# Fitting a minibinder to a GYD domain protein

The surface this binder covers is a largely hydrophobic stretch of helix, strand and loop, with a few charged side chains among the valines, leucines and prolines. It belongs to a GYD domain-containing protein from a Candidatus Bathyarchaeota archaeon. The binder, 64 residues long, lays two helices against it.

Target sequence: MHFILLFKFRGKPPRDLAERVEELSRRPPPGFKPYGFYWTLGSLDAVWHVEAESVPEALLAALRFREIADVEVLPALPLGEVSRLLEKPD

Starting binder sequence: QSLETILAMLKLAKDTLREIEQFLREDEAKGEGERELSPSDREFWIEQAGKVEVSIAMLEAAAQ

This is the structural model for those sequences.
Amino acid sequence: MHFILLFKFRGKPPRDLAERVEELSRRPPPGFKPYGFYWTLGSLDAVWHVEAESVPEALLAALRFREIADVEVLPALPLGEVSRLLEKPD
Amino acid sequence: QSLETILAMLKLAKDTLREIEQFLREDEAKGEGERELSPSDREFWIEQAGKVEVSIAMLEAAAQ
């Protein structure tokens, strides 16, 4: 499953967000696949596209960042996967 | 958005909510020393589930 992690800093800029992202990317849990990480402007401070085996795995991963940022986890559907998702049983 | 996209997003949202709720139930049923989630972690999971519920309501309205 694909997820977009949204980060908003809780006051002072965390020096170690990039370090934590890089560490997780070097030694990912099984089925966890990091993609693009972007520093952003506007209402958010960073965005990270990842794959995880399940929703719980994505939320457990997000908890690792909660002490340095507010995190929202968005389940995401790639544009080309709409029909494939509809074929899956409930 | 097309109806096909709305229905796909609705299925994703419902599956997501089901997975969150099941994990919370299973973790709460564990013994105190076996739980994966602290009370604060559990609040984060509940907050995420609430956002998914809002998405479901909006997608259901859009699918009419």

Each step makes one change to the baseline, meaning the best design so far. All structures and effects on binding come from computation rather than measurement.

## Step 1: W45F

Q: What does W45F, a smaller aromatic ring in the binder's second helix, do to the design?

A: It ranks better, and this version becomes the baseline. Tryptophan rests against target P56, L59 and L60, and phenylalanine reaches the same residues. Elsewhere, binder E19 loses touch with target P56, and binder F44 with target V71. The contacts do not explain the gain, although a compact, wholly nonpolar ring may fit this patch more comfortably.

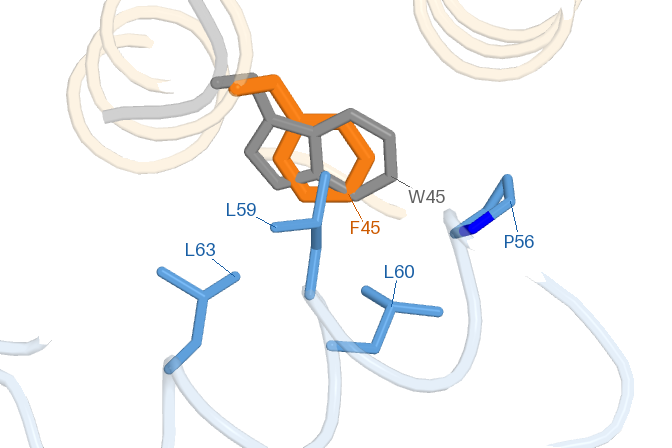
W45F beside target P56, L59, L60 and L63, with the old side chain in gray, the new one in orange and target residues in blue. Each close-up shows one of several predicted models, with close polar atoms joined by dashes; a bond that most other predictions lack is treated as absent in the text.

## Step 2: T16L

Q: In the first helix, T16L trades a small polar side chain for a larger hydrophobic one. How does it fare?

A: Predicted affinity is lower. Leucine keeps threonine's contacts with target V55 and P75 and adds M1, while binder L12 picks up target L77. However, binder E4 and A8 both lose target V82, and E4 gives up its hydrogen bond to target S83. The extra bulk may shift how the helix sits.

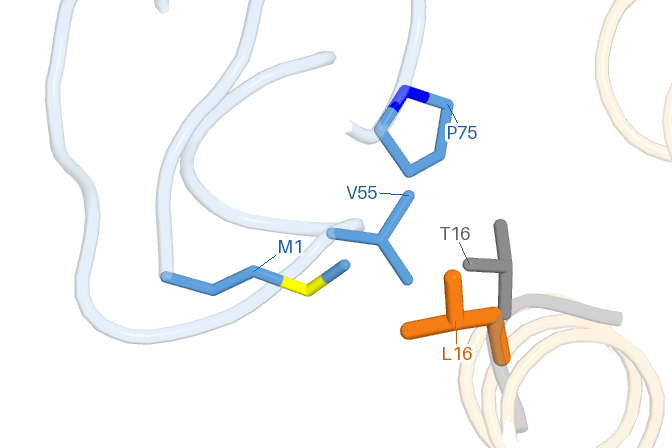
T16L with target M1, V55 and P75.

## Step 3: T16I

Q: And T16I, which is hydrophobic but branches near the backbone as threonine does?

A: This is a far poorer predicted binder, so T16 stays. Isoleucine also meets target M1, V55 and P75, but binder K11 no longer lies against target K88 or hydrogen bonds to the backbone of K88 and P89. Both larger residues gain a contact locally and lose others farther off, which suggests that room here is limited.

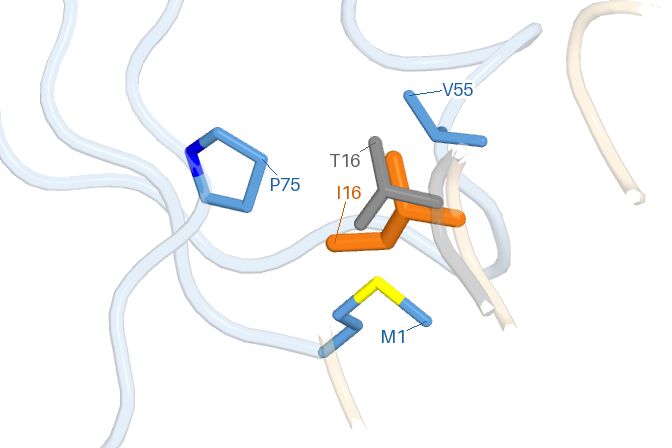
T16I alongside target M1, V55 and P75.

## Step 4: E19Y

Q: What happens when E19Y puts an aromatic ring in place of an acid on the first helix?

A: The design ranks worse. Glutamate both touches target V55 and hydrogen bonds to its backbone, whereas tyrosine keeps only the packing. Binder K11 also loses its bond to the backbone of target P89. The rigid ring probably cannot put a polar atom where the V55 backbone can use it.

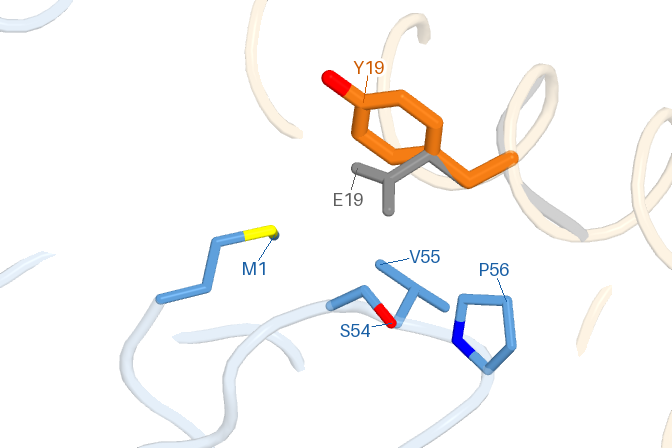
E19Y near target M1, S54, V55 and P56.

## Step 5: E4A

Q: E4A trims a side chain near the binder's N terminus to a methyl group. What follows?

A: Predicted affinity is about the same, and the baseline keeps E4. Glutamate lies against target V82 and L86 and hydrogen bonds to S83, while alanine only grazes V82 and L86. These interactions seem to be worth little, perhaps because water competes for a bond near the end of a helix.

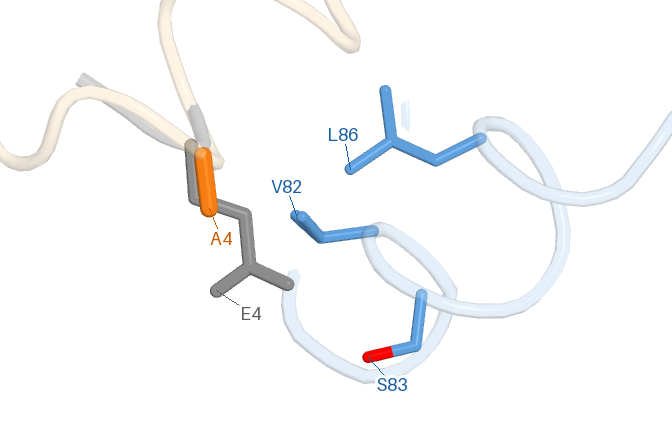
E4A with target V82, S83 and L86.

## Step 6: L37Y

Q: How does the design respond to L37Y, in a loop of the binder?

A: It becomes a poorer predicted binder. Leucine hardly reaches target L60, and tyrosine makes fuller contact with it, but binder K11 loses its hydrogen bond to the backbone of target P89. That distant loss is an uncertain explanation, and the loop may also pay a price to accommodate the ring.

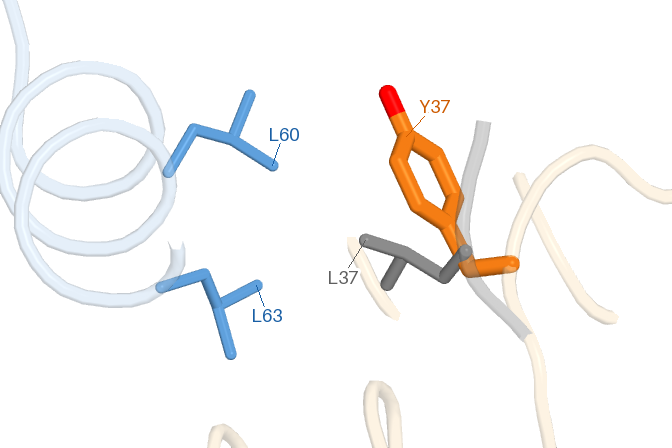
L37Y beside target L60 and L63.

## Step 7: Q48T

Q: Q48T shortens a polar side chain in the second helix. Where does that leave the design?

A: It ranks about level with the baseline, and Q48 is retained. Threonine still touches target L59 but lacks glutamine's hydrogen bond to the backbone of target V73. Binder F44 now contacts V73, so new packing may make up for the missing bond.

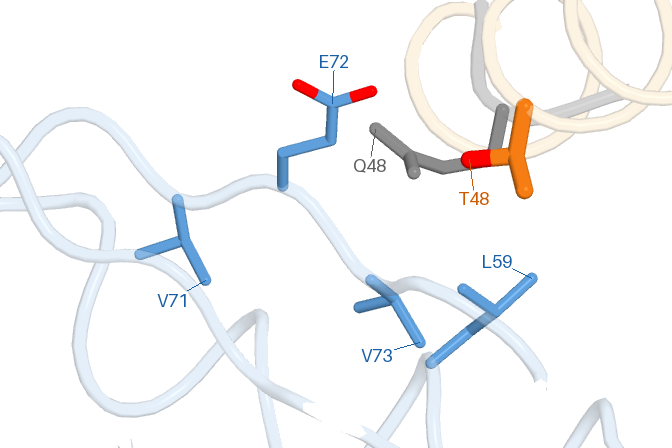
Q48T with target L59, V71, E72 and V73.

## Step 8: A8L

Q: What comes of A8L, which enlarges a nonpolar side chain in the first helix?

A: Predicted affinity comes out lower. Alanine sits against target V82 and L86; leucine keeps V82 and exchanges L86 for L77 and L85. Binder L12 gains target L77 as binder M9 loses it, and binder E4 parts from target V82 and S83. Leucine appears to displace its neighbors at a spot where the helix already lies close.

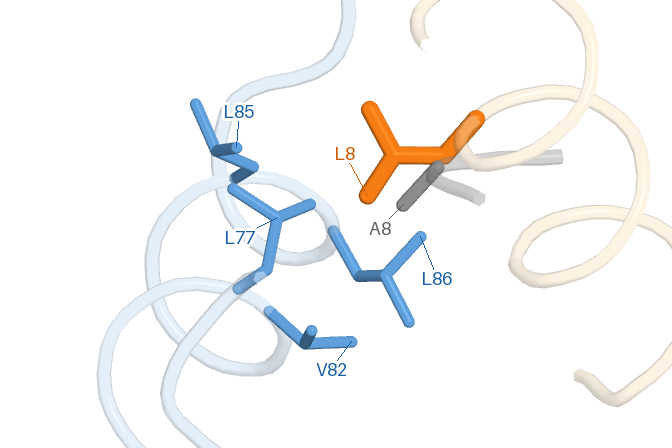
A8L among target L77, V82, L85 and L86.

## Step 9: F23Y

Q: F23Y adds a hydroxyl to a ring on the first helix. What is the effect?

A: The ranking is essentially unchanged, so F23 remains. Either ring leans on target P56, a common pairing because proline offers a good surface for an aromatic face. The hydroxyl finds no new partner and apparently gets in the way of nothing.

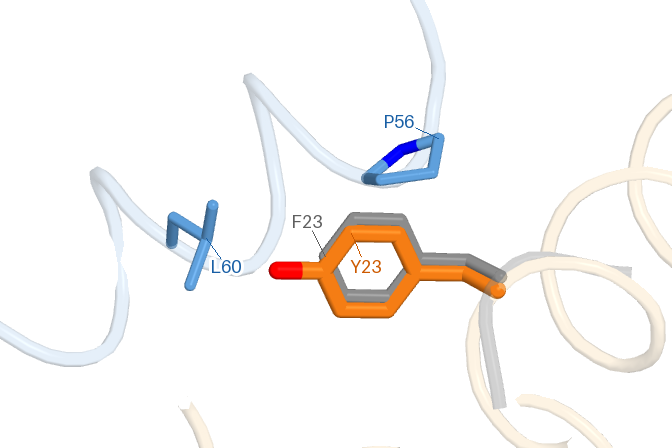
F23Y next to target P56 and L60.

## Step 10: K51P

Q: What should we expect from K51P, which places proline in the second helix?

A: It is a comparable predicted binder, and the baseline keeps K51. Lysine lies along target E72 and forms a salt bridge with it, while proline scarcely meets that residue. The bridge may contribute little, as is common for charge pairs open to water. Proline usually strains a helix, and the contacts do not show why it is tolerated here.

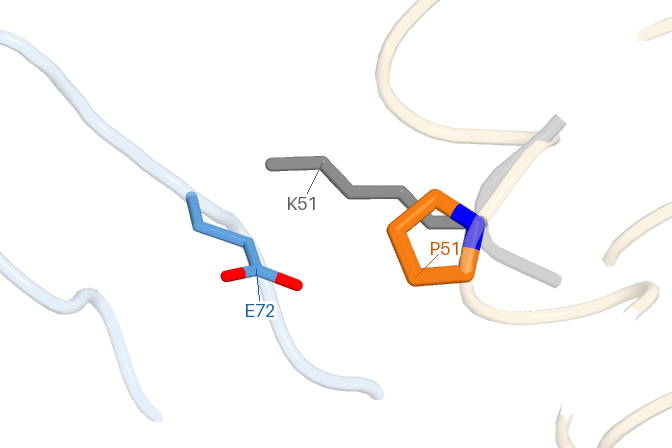
K51P opposite target E72.

## Step 11: F45L

Q: Back at binder position 45, how does the aliphatic side chain of F45L compare with the ring?

A: It ranks worse. Phenylalanine spans target P56, L59 and L60, but leucine holds only L59. Binder F23 gains target L60, while binder F44 loses target L59. Although phenylalanine improves on tryptophan, shrinking further seems to leave too little side chain to cover the patch.

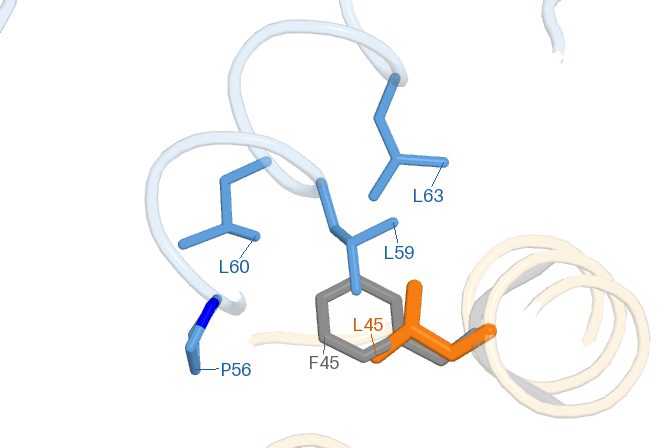
F45L with target P56, L59, L60 and L63.

## Step 12: L7I

Q: L7I moves the branch point of a side chain in the first helix. How does that register?

A: Predicted affinity holds about steady, and the change is not kept. Isoleucine settles against target L86, which leucine only brushes, and binder E4 loses its hydrogen bond to target S83. These differences may cancel, or both may be too minor to matter.

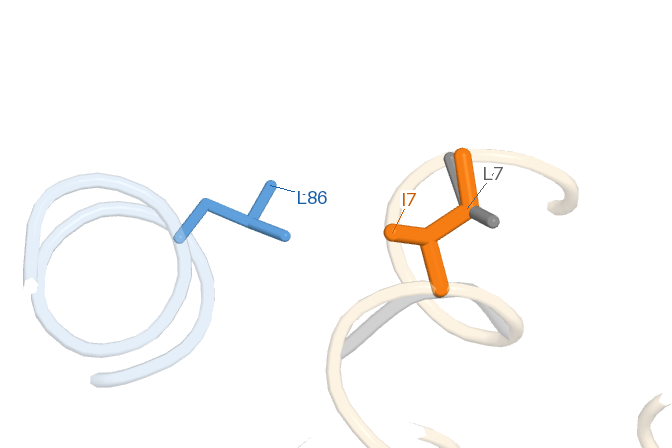
L7I beside target L86.

## Step 13: E19Q

Q: What about E19Q, which turns the binder's acid into an amide of similar shape?

A: The result is a better predicted binder and the new baseline. Glutamine preserves both the packing against target V55 and the backbone hydrogen bond. Binder K11 now bonds to the backbone of target L85 instead of P89, binder D15 is no longer close to the like charge of target D90, and binder E4 loses its bond to target S83.

Relief of that repulsion may help, as may having a neutral group beside a hydrophobic valine. Tyrosine is neutral too and ranks worse, so keeping the shape and hydrogen bond probably matters as well.

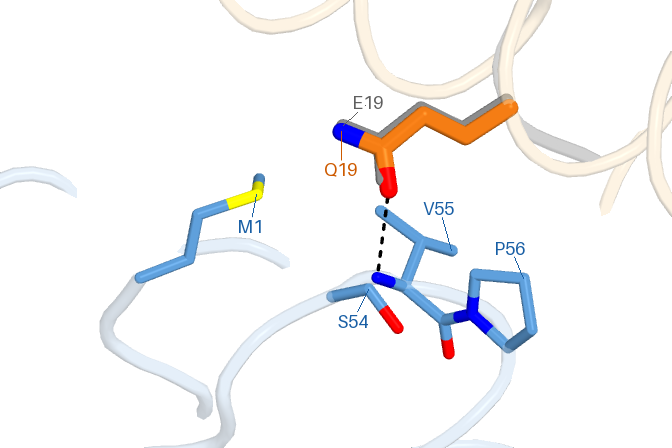
E19Q near target M1, S54, V55 and P56.

## Step 14: F23P

Q: With F45 and Q19 in the baseline, what does F23P do in the first helix?

A: Predicted affinity is far lower. The ring that covers target P56 is gone, and proline makes only glancing contact there. Proline also lacks the backbone NH that a helix uses for hydrogen bonding. Lost packing and a disturbed helix are both plausible causes, and this step cannot separate them.

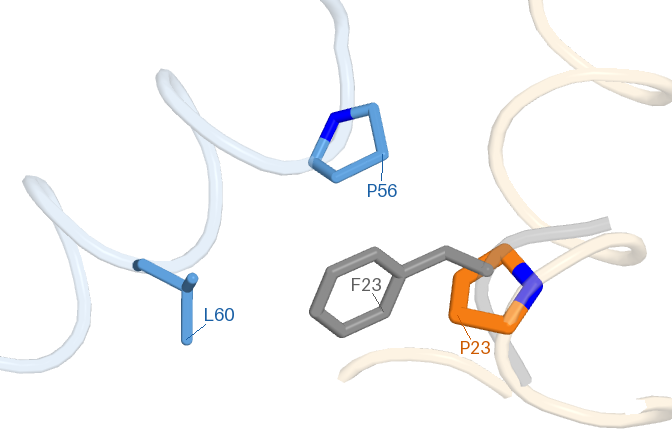
F23P with target P56 and L60.

## Step 15: D15I

Q: D15I swaps an acid on the first helix for a hydrophobic residue. How does it rank?

A: About the same, so D15 stays. Aspartate just skims target M1, and isoleucine just skims target L85. Neither engages the surface much, and the aspartate is already clear of target D90 in this baseline, so there may be little repulsion left to remove.

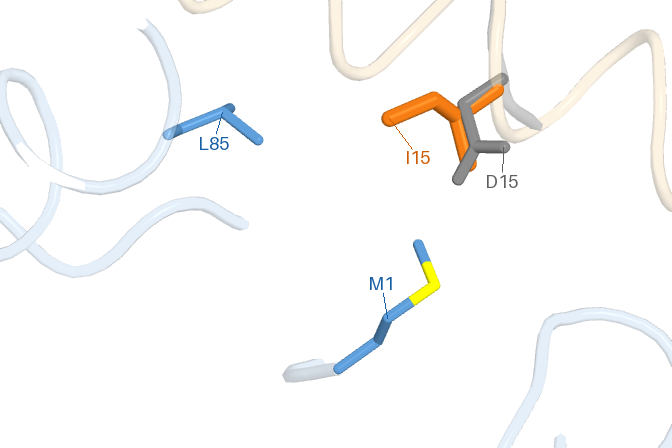
D15I alongside target M1 and L85.

## Step 16: A8R

Q: What happens when A8R brings a long, positively charged side chain to the first helix?

A: The design ranks far worse. Alanine's close fit to target V82 and L86 gives way to faint contacts with L77, L85 and L86. Binder L12 gains target L77, but binder K11 loses its packing against target L85 and its bonds to the backbone of L85 and K88. As with leucine, size is a likely problem, and a charge among hydrophobic residues may compound it.

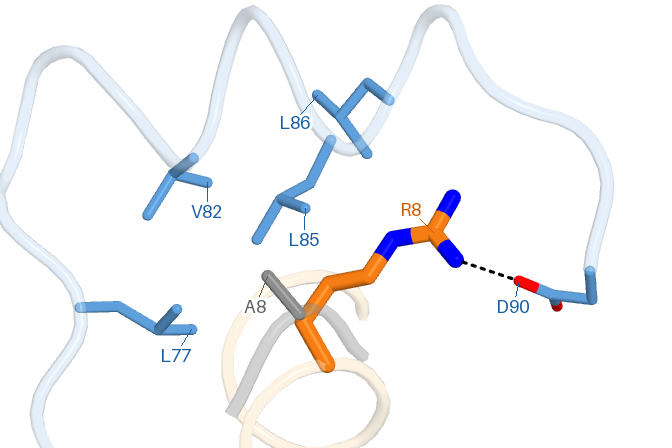
A8R with target L77, V82, L85, L86 and D90.

## Step 17: F45N

Q: How does a small polar amide, introduced by F45N, serve in the second helix?

A: It makes a much poorer predicted binder. In this baseline, phenylalanine covers target P56, L59, L60 and L63, whereas asparagine barely reaches L59 and L63. As with leucine, binder F23 gains target L60 and binder F44 loses target L59. The larger drop fits a side chain that is both too short and too polar for the patch.

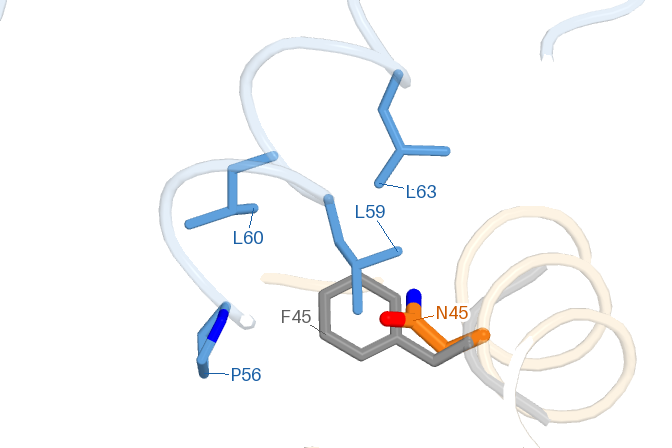
F45N beside target P56, L59, L60 and L63.

## Step 18: F44A

Q: Next door, F44A replaces a ring with a methyl group. What is the outcome?

A: Predicted affinity is lower, and F44 is kept. The ring nestles against target L59, A62 and L63, of which alanine retains only L63. Binder K51 also loses its packing against target E72. The likely cost is reduced cover of the target helix's hydrophobic face.

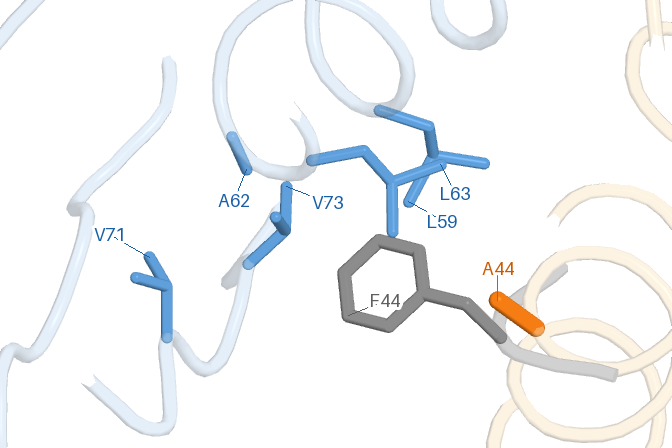
F44A with target L59, A62, L63, V71 and V73.

## The resulting design

The best design carries W45F and E19Q. It ranks far better than the start, and its interface is predicted with confidence.

Final binder sequence: QSLETILAMLKLAKDTLRQIEQFLREDEAKGEGERELSPSDREFFIEQAGKVEVSIAMLEAAAQ

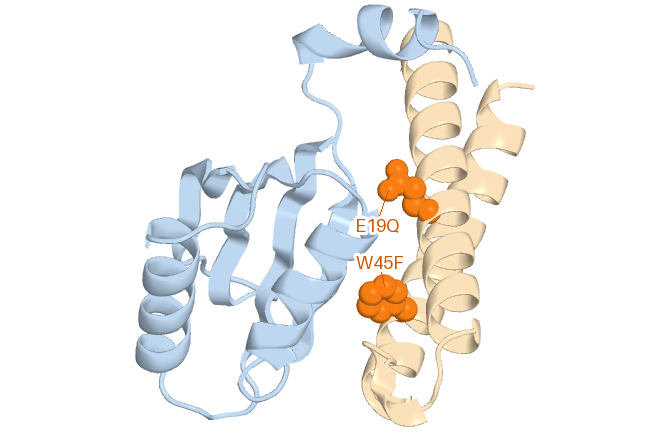
The whole final complex, with the target in pale blue, the binder in pale orange and the changed side chains, F45 and Q19, as orange spheres.

## What this target wants from a binder

The predictions favor aromatic cover for the target helix bearing P56, L59, L60 and L63. Binder position 45 does best with phenylalanine among the residues tried, position 44 prefers its ring to alanine, and position 23 accepts phenylalanine or tyrosine. At binder position 19, they favor a neutral amide that hydrogen bonds to the backbone of target V55.

Small side chains are favored at binder positions 8 and 16: alanine against target V82 and L86, and threonine against target V55 and P75. Both changes that break the bond from binder K11 to the backbone of target K88 rank far worse, although K11 itself is never varied. Binder positions 4, 7, 15, 48 and 51 each tolerate the one change tried.

The predictions argue against bulk at binder positions 8 and 16, tyrosine at 19 or 37, proline at 23, and a smaller or polar replacement for F45. A new local contact can come with losses elsewhere, so judge each side chain by its effect on the whole interface.